# Designing an antibody against a DUF2383 domain

The target is a bacterial DUF2383 domain-containing protein, possibly just one domain of it. Its binding site combines strands and helical segments with several loops, including the N-terminus.

Target sequence: MEPLTKDLLAAAERQWEAHGSDSYNLTLQVEAARMEKVVYDMVVRSGKIAAMKRNGQDIPPEHAEDYSISGLFHLLRQELRLMEKGADGTPDALAEVFARFDPQTGRLDRYRRTTIKNRFLRLQVLKYEVGATASND

Starting antibody Fv: VH: QVQLKESGPGLVAPSQSLSITCTVSGFSLTYYSINWVRQPPGKGLEWLGMIGKNGYTSYNSALKSRLSISKDNSKSQVFLKMNSLHTDDTARYYCARLFDSERVYWGQGTTLTVSS VL: DIQMTQSPASLSASVGETVTITCRASGNINKRLAWYQQKQGKSPQLLVYYASSLADGVPSRFSGSGSGTQYSLKINSLQPEDFGSYYCQHFYDTPFTFGGGTKLEIK

Computed backbone of the complex, before any changes:
């Protein structure tokens, strides 16, 4: 993983716009302090989340963050914005952030924020499949 | 390929000031904080302070009136200044890229002797 | 400020023994703790981060544990190369204080 910068994020997003898909299945693991690890399974069609599971349980997509690939780009931009404007001595100002993007598509693969006061965040794509249909397992 | 190297005066008289430079390579000071740590001969590690990626500084509470940390991102250098030296400040001084993460990096350290 | 109380200050053990070193924090540090090994004349080297995660290349005979204010480093089947000093450090908030250290001597 590399330090996340505005330039790295912009380059990855341009690559996603050029080589990505608007229809895919995505499994994302989310870890944060003081919270149980959560795994989301998402079916994305025409750029929108059509179906979503949280730890294997179906949920309406509006009951969670937009964790589509486009939503993850928005989330990372917000992370950088918060760090830039963070007050001295706060978790935002002291955060060190890293990401890895898939070199073929530009999608997020992994993100980590490490900081003080146990305010860490980890995002990891466990699975990404282009053109898959919604799962009814 | 990540390296940190301390350079300092070696020997300083009491009441004078210490200035030590940490030169880093293989990473940018704009994304990582740098910590200063010292170790008196035969004794334990003592955290002196840090400078964050955005220039925020924090210091050891017992020493903060005598310490100043600054950096020059374009030169990949971090500076430790300590005023009003006494013989108890004799130690090996390290700069380090530390956080609670899978990869940390220490410089080799530079020895400071405070003696008449 | 959070203070780290490390024990024992020194320890003598034989090759093949199991030893445990402890650190107690004066306040909850939420597993934000690292363990370092320092061989004489060398810089410290990371053994464990986030209380229990082994750093790359560290032998599996090392393990870290703990939560809240109580943390331990365990060395199973002590080897001659494990001689040296050991330190804990917390990263919950600044100042990032160290424990007092443990000098491990091999009999």
């Amino acid at each position: 993983m590399e330090p996340l910068t505005k330039d790295l994020l912009a380059a990855a997003e341009r690559q996603w716009e050029a080589h990505g898909s608007d229809s895919y299945n995505l499994t994302l693991q989310v870890e944060a302090a003081r919270m149980e690890k959560v795994v989301y399974d998402m079916v994305v069609r025409s750029g929108k989340i059509a179906a979503m599971k949280r730890n294997g349980q179906d949920i309406p997509p509006e009951h969670a963050e937009d964790y589509s690939i486009s939503g993850l780009f928005h989330l990372l931009r917000q992370e950088l914005r918060l760090m830039e404007k963070g007050a001295d001595g706060t978790p935002d100002a002291l955060a060190e952030v890293f990401a890895r993007f898939d070199p073929q598509t530009g999608r997020l693969d992994r993100y980590r924020r490490t900081t003080i006061k146990n305010r860490f965040l980890r995002l990891q794509v466990l699975k990404y499949e282009v053109g898959a249909t919604a799962s009814n397992d | 390929q990540v390296q940190l190297k301390e350079s300092g005066p070696g020997l300083v008289a009491p009441s004078q000031s210490l200035s030590i430079t940490c030169t880093v390579s293989g990473f940018s000071l704009t994304y990582y904080s740098i910590n200063w740590v010292r170790q008196p001969p035969g004794k334990g590690l003592e955290w002196l302070g840090m400078i964050g990626k955005n220039g925020y500084t924090s210091y050891n509470s017992a020493l903060k009136s005598r310490l100043s940390i600054s950096k020059d991102n374009s030169k990949s250098q971090v500076f430790l200044k300590m005023n009003s030296l006494h013989t108890d400040d004799t130690a090996r001084y390290y700069c380090a890229r530390l956080f609670d993460s899978e990869r940390v990096y220490w410089g080799q350290g530079t020895t400071l002797t405070v003696s008449s | 400020d959070i203070q780290m109380t490390q024990s024992p200050a020194s320890l003598s053990a034989s090759v093949g023994e199991t030893v445990t070193i402890t650190c107690r924090a004066s306040g909850n540090i939420n597993k934000r703790l690292a363990w370092y090994q320092q061989k004489q004349g060398k810089s410290p080297q990371l053994l464990v981060y986030y209380a229990s995660s082994l750093a790359d290349g560290v032998p599996s005979r090392f393990s870290g544990s703990g939560s809240g204010t109580q943390y331990s480093l365990k060395i199973n089947s002590l080897q001659p190369e494990d001689f040296g000093s050991y330190y804990c450090q917390h990263f919950y908030d600044t100042p990032f204080t160290f424990g007092g250290g443990t000098k491990l001597e091999i009999k």

HC and LC mark the antibody's heavy and light chains, each numbered sequentially; residues without these labels belong to the target. All structures and binding outcomes here come from computation, not measurement. Each variant is made from, and compared with, the best design so far.

## CDR-L1 and a target loop

Q: What happens on changing LC asparagine 30 to tyrosine?

A: Predicted affinity increases, and the replacement is kept. Both side chains rest against Asn118 in a target loop, but the aromatic ring may offer it a broader surface.

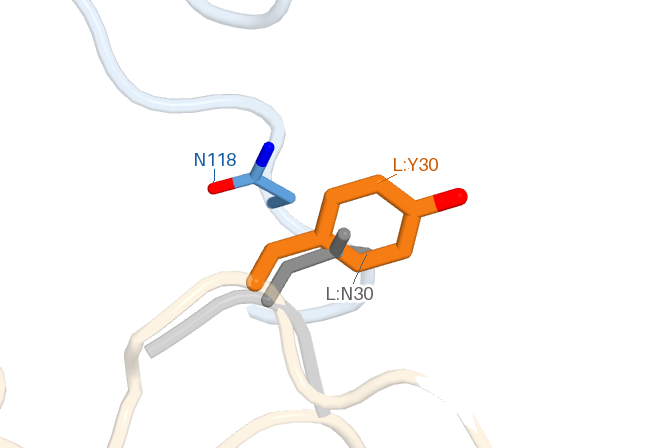
LC asparagine 30 to tyrosine beside Asn118, with the old side chain gray, the new one orange and target residues blue. The close-ups each come from a single predicted structure, whose polar contacts are dashed; the discussion ignores those that don't recur across predictions.

## CDR-H1 and CDR-H2

Q: What about HC serine 33 to phenylalanine, in CDR-H1?

A: Predicted binding is greatly reduced. Serine hydrogen-bonds to the strand residue Glu96 through both backbone and side chain. Phenylalanine gives up these bonds to lie against Leu94 and Ala95, while HC Lys53 loses its bond to the Ala93 backbone. The ring probably crowds a polar spot.

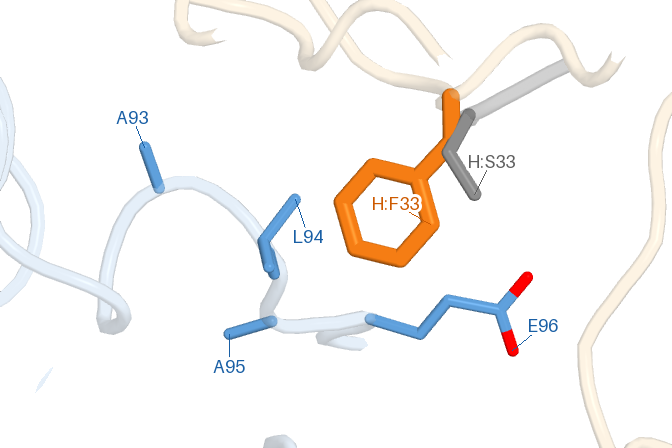
HC serine 33 to phenylalanine, with Ala93, Leu94, Ala95 and Glu96.

Q: How does HC tyrosine 56 to leucine, in CDR-H2, fare?

A: The variant is predicted to bind more weakly. Tyrosine covers Asp88, Gly89 and Leu94, whereas leucine misses Gly89. A flat ring seems to suit this patch better.

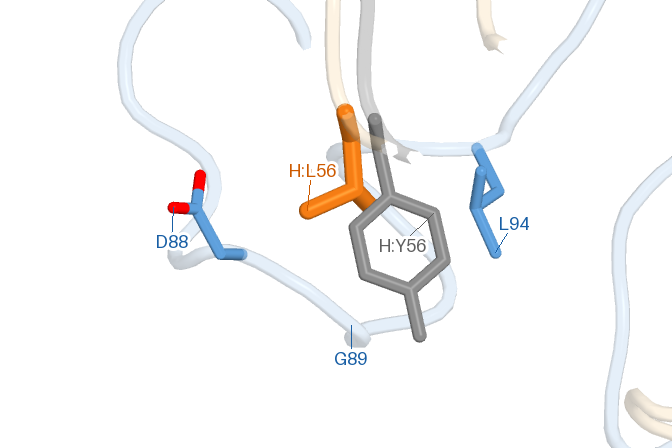
HC tyrosine 56 to leucine, with Asp88, Gly89 and Leu94.

## The CDR3 loops and their neighbours

Q: What follows from HC phenylalanine 99 to leucine, in CDR-H3?

A: Predicted binding is improved, so leucine stays. Phenylalanine touches Glu96, Thr114, Thr115 and Ile116; leucine retains only Glu96. However, neighbouring HC Asp100 now meets Phe98 and forms a salt bridge with Arg112. The smaller side chain may let the loop settle against the target's strands.

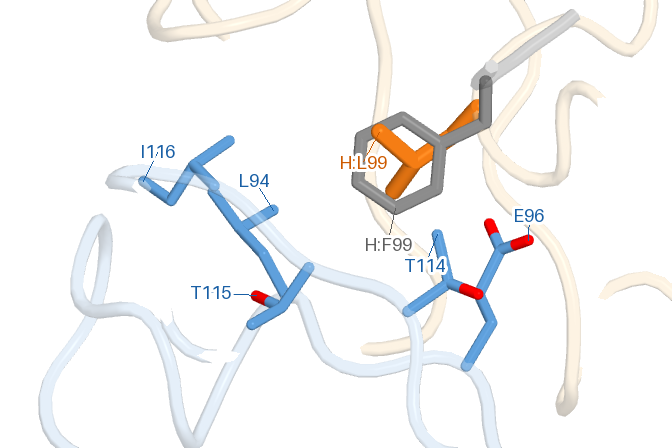
HC phenylalanine 99 to leucine, with Glu96, Thr114, Thr115 and Ile116.

Q: And LC tyrosine 92 to proline, in CDR-L3?

A: Predicted affinity decreases sharply, and no reliable binding pose emerges. Tyrosine lies against Lys117 and Asn118, and its backbone hydrogen-bonds to that of Lys117. Proline lacks an amide hydrogen and restricts backbone shape, either of which could upset this pairing.

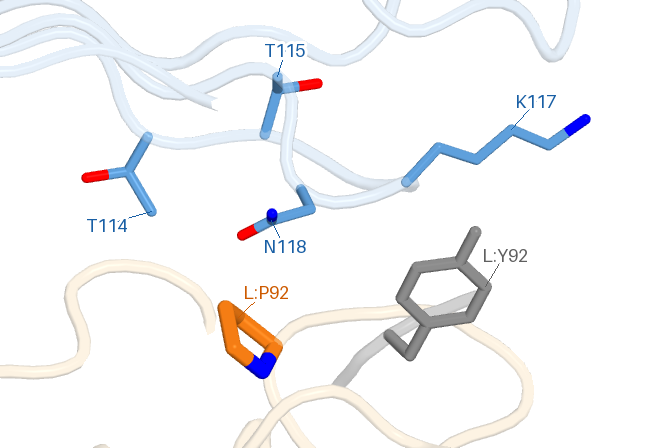
LC tyrosine 92 to proline, laid onto the earlier pose, with Lys117 and Asn118.

Q: What if HC tyrosine 31 to arginine, HC tyrosine 56 to phenylalanine and LC tyrosine 50 to arginine come together?

A: The combination is predicted to impair binding severely, and its placement is uncertain. Beforehand, HC Tyr31 rests on Pro3 and Thr5, HC Tyr56 covers the Leu94 patch, and LC Tyr50 grazes Thr114 and Arg122. An arginine near Arg122 might be repelled, but no single replacement can be blamed.

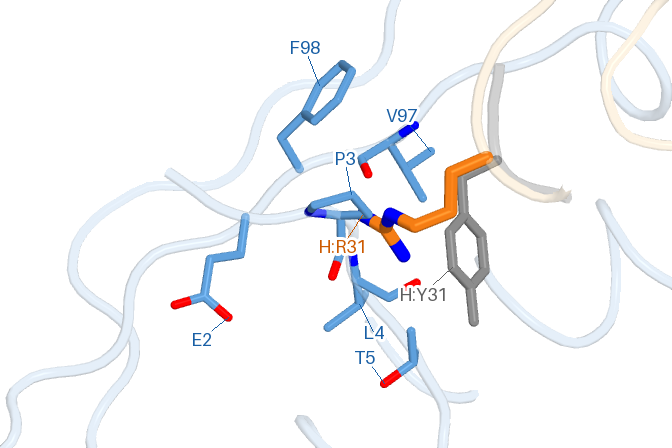
HC tyrosine 31 to arginine, laid onto the earlier pose, with Pro3, Thr5 and Phe98.

Q: What does HC leucine 99 to proline do?

A: This variant is far inferior by the predicted score. Leucine's contact with Glu96 disappears, proline makes no lasting contact of its own, and HC Asp100 leaves Phe98. Proline may bend the loop unfavorably.

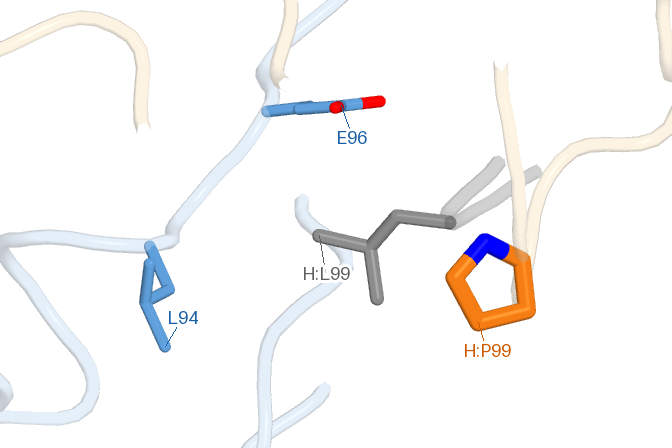
HC leucine 99 to proline, with Leu94 and Glu96.

Q: How about HC tyrosine 31 to asparagine, HC serine 33 to tyrosine and HC aspartate 100 to proline?

A: Together they are predicted to bind much more weakly. Asparagine keeps Pro3 but loses Thr5, and tyrosine leans on Glu96 without serine's hydrogen bonds. Proline trades Phe98 and the Arg112 salt bridge for a backbone bond to Thr114 and contact with Thr115. HC Ser101 gains a bond to Glu96, but the new contacts apparently cannot offset the losses.

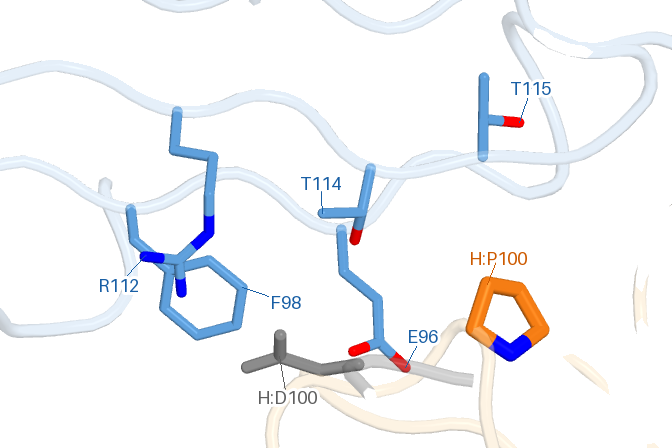
HC aspartate 100 to proline, with Phe98, Arg112, Thr114 and Thr115.

Q: What comes of HC glycine 52 to glutamate, HC aspartate 100 to alanine and LC tyrosine 92 to leucine?

A: Predicted affinity decreases steeply, with no dependable pose. Glutamate adds bulk and charge where glycine only brushes Leu94, alanine cannot form aspartate's salt bridge with Arg112, and leucine removes the ring against Lys117 and Asn118. Any of these could contribute.

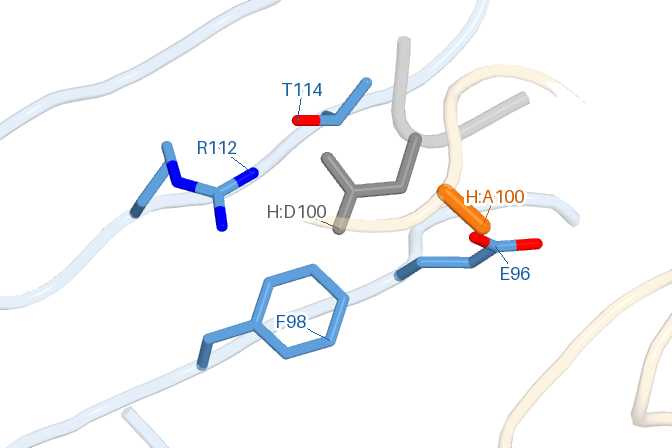
HC aspartate 100 to alanine, laid onto the earlier pose, with Phe98 and Arg112.

Q: Where does HC leucine 99 to glycine lead?

A: Predicted binding is much reduced. Glycine loses the Glu96 contact, HC Asp100 parts from Phe98 and Arg112, and HC Glu102 no longer rests against Arg112. Taken with phenylalanine and proline, this suggests that a medium-sized hydrophobic side chain positions the loop best.

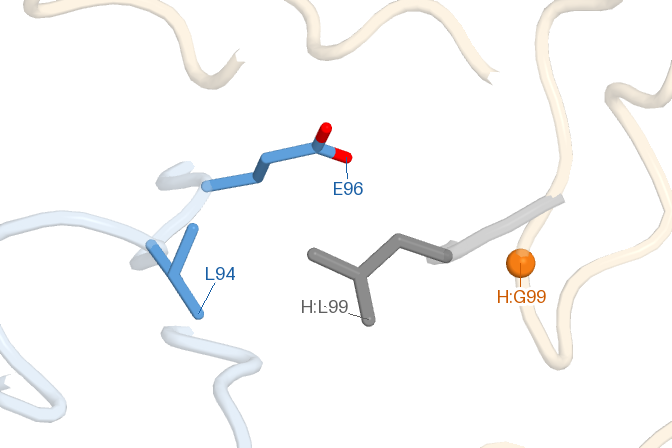
HC leucine 99 to glycine, with Leu94 and Glu96.

Q: What results from HC serine 101 to glutamine, LC arginine 32 to glutamine and LC phenylalanine 91 to leucine?

A: The variant is predicted to bind more tightly, and all three are carried forward. HC Gln101 hydrogen-bonds to Thr114, where serine made no stable contact. LC Gln32 keeps arginine's bond to the Thr115 backbone and adds one to the Asn118 backbone. LC Leu91 just reaches Ile116, which phenylalanine did not steadily touch.

Nearby, the backbones of HC Leu99 and HC Asp100 bond to Thr114 and Arg112 respectively, and HC Arg103 bonds to the Met1 backbone. This richer network plausibly explains the gain, though the credit cannot be divided.

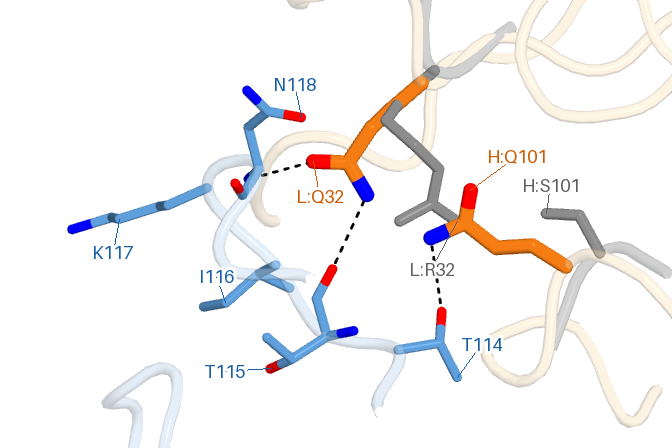
LC arginine 32 to glutamine and HC serine 101 to glutamine, with Thr114, Thr115 and Asn118.

## Around the CDR2 loops

Q: What is the effect of HC asparagine 54 to aspartate, in CDR-H2?

A: Predicted binding is essentially unchanged, and asparagine stays. It skims Met83 and Ala93, while aspartate skims Ala87 and Ala93. Such light contact probably gives the added charge little to act on.

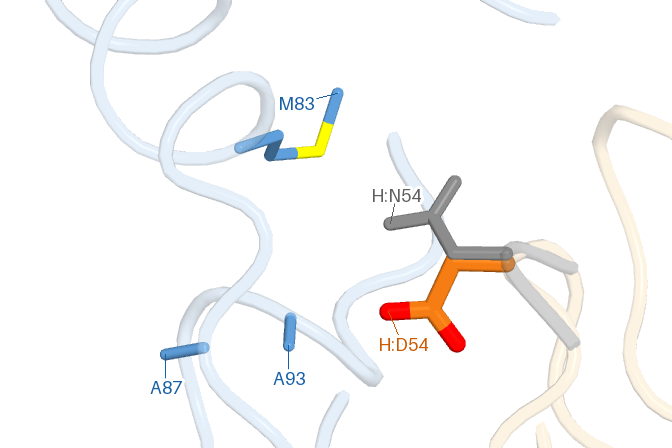
HC asparagine 54 to aspartate, with Met83, Ala87 and Ala93.

Q: What about combining HC serine 33 to alanine, HC tyrosine 56 to glutamate and LC leucine 91 to valine?

A: These replacements are predicted to impair binding greatly. Alanine keeps the backbone bond to Glu96 but lacks serine's hydroxyl. Glutamate retains only Leu94 and may be repelled by Asp88, while valine still grazes Ile116. CDR-H3 also loses backbone bonds to Glu96, Arg112 and Thr114, so the cost may be spread widely.

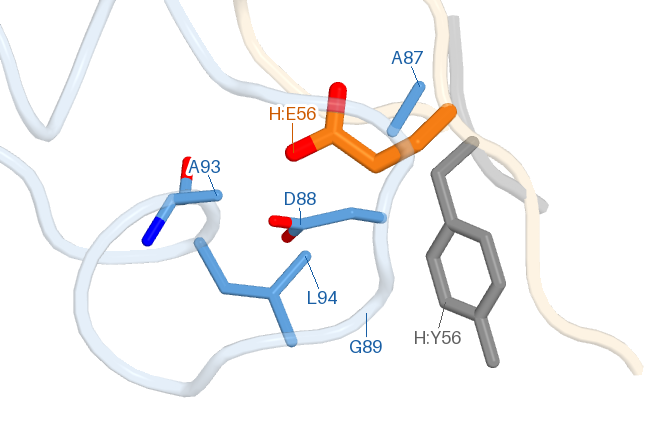
HC tyrosine 56 to glutamate, with Asp88, Gly89 and Leu94.

Q: And HC tyrosine 31 to valine, HC serine 33 to glycine and HC tyrosine 56 to isoleucine?

A: Predicted affinity decreases. Valine loses Thr5, glycine holds Glu96 through its backbone alone, and isoleucine touches only Asp88. Bonds from HC Lys53 to Ala93 and HC Leu99 to Thr114 also vanish. The smaller side chains seem to loosen the fit, though their individual effects are unknown.

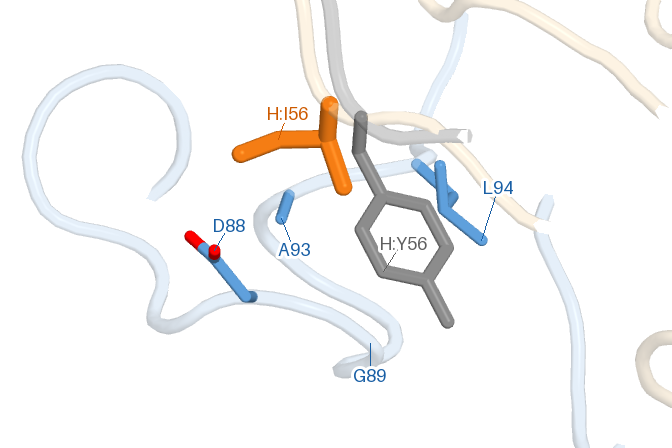
HC tyrosine 56 to isoleucine, with Asp88, Gly89 and Leu94.

Q: How does LC tyrosine 50 to leucine, in CDR-L2, compare?

A: Predicted binding is about the same, and tyrosine is retained. In the best design so far, it hydrogen-bonds to Asn118 and lies against Phe120, whereas leucine merely brushes Arg122. The contacts do not explain why this loss matters so little.

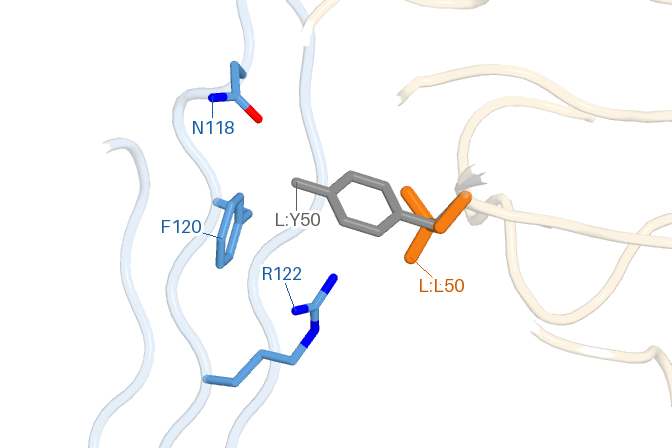
LC tyrosine 50 to leucine, with Asn118, Phe120 and Arg122.

## The whole interface

The best design overall carries HC Leu99, HC Gln101, LC Tyr30, LC Gln32 and LC Leu91. It is far superior to the start by the predicted score, with a confidently modelled interface.

Final sequence: VH: QVQLKESGPGLVAPSQSLSITCTVSGFSLTYYSINWVRQPPGKGLEWLGMIGKNGYTSYNSALKSRLSISKDNSKSQVFLKMNSLHTDDTARYYCARLLDQERVYWGQGTTLTVSS VL: DIQMTQSPASLSASVGETVTITCRASGNIYKQLAWYQQKQGKSPQLLVYYASSLADGVPSRFSGSGSGTQYSLKINSLQPEDFGSYYCQHLYDTPFTFGGGTKLEIK

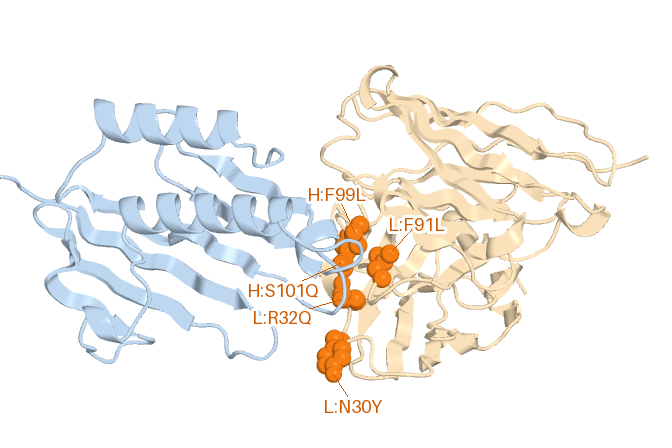
The final complex, with the target pale blue, the binder pale orange and side chains that differ from the start as orange spheres.

At the target's strands, the predictions favor small, polar HC Ser33 against Glu96 and medium-sized HC Leu99, with acidic HC Asp100 and HC Glu102 facing Arg112. Along Thr114 to Asn118, they favor aromatic rings at LC 30 and LC 92 and, as a group, glutamines at HC 101 and LC 32 with leucine at LC 91.

Tyrosine is preferred at HC 56 over the Leu94 patch and, less certainly, at HC 31 against Pro3 and Thr5. HC 54 and LC 50 tolerate the replacements tried. The predictions argue against bulk at HC 33, proline or glycine at HC 99, and proline at LC 92.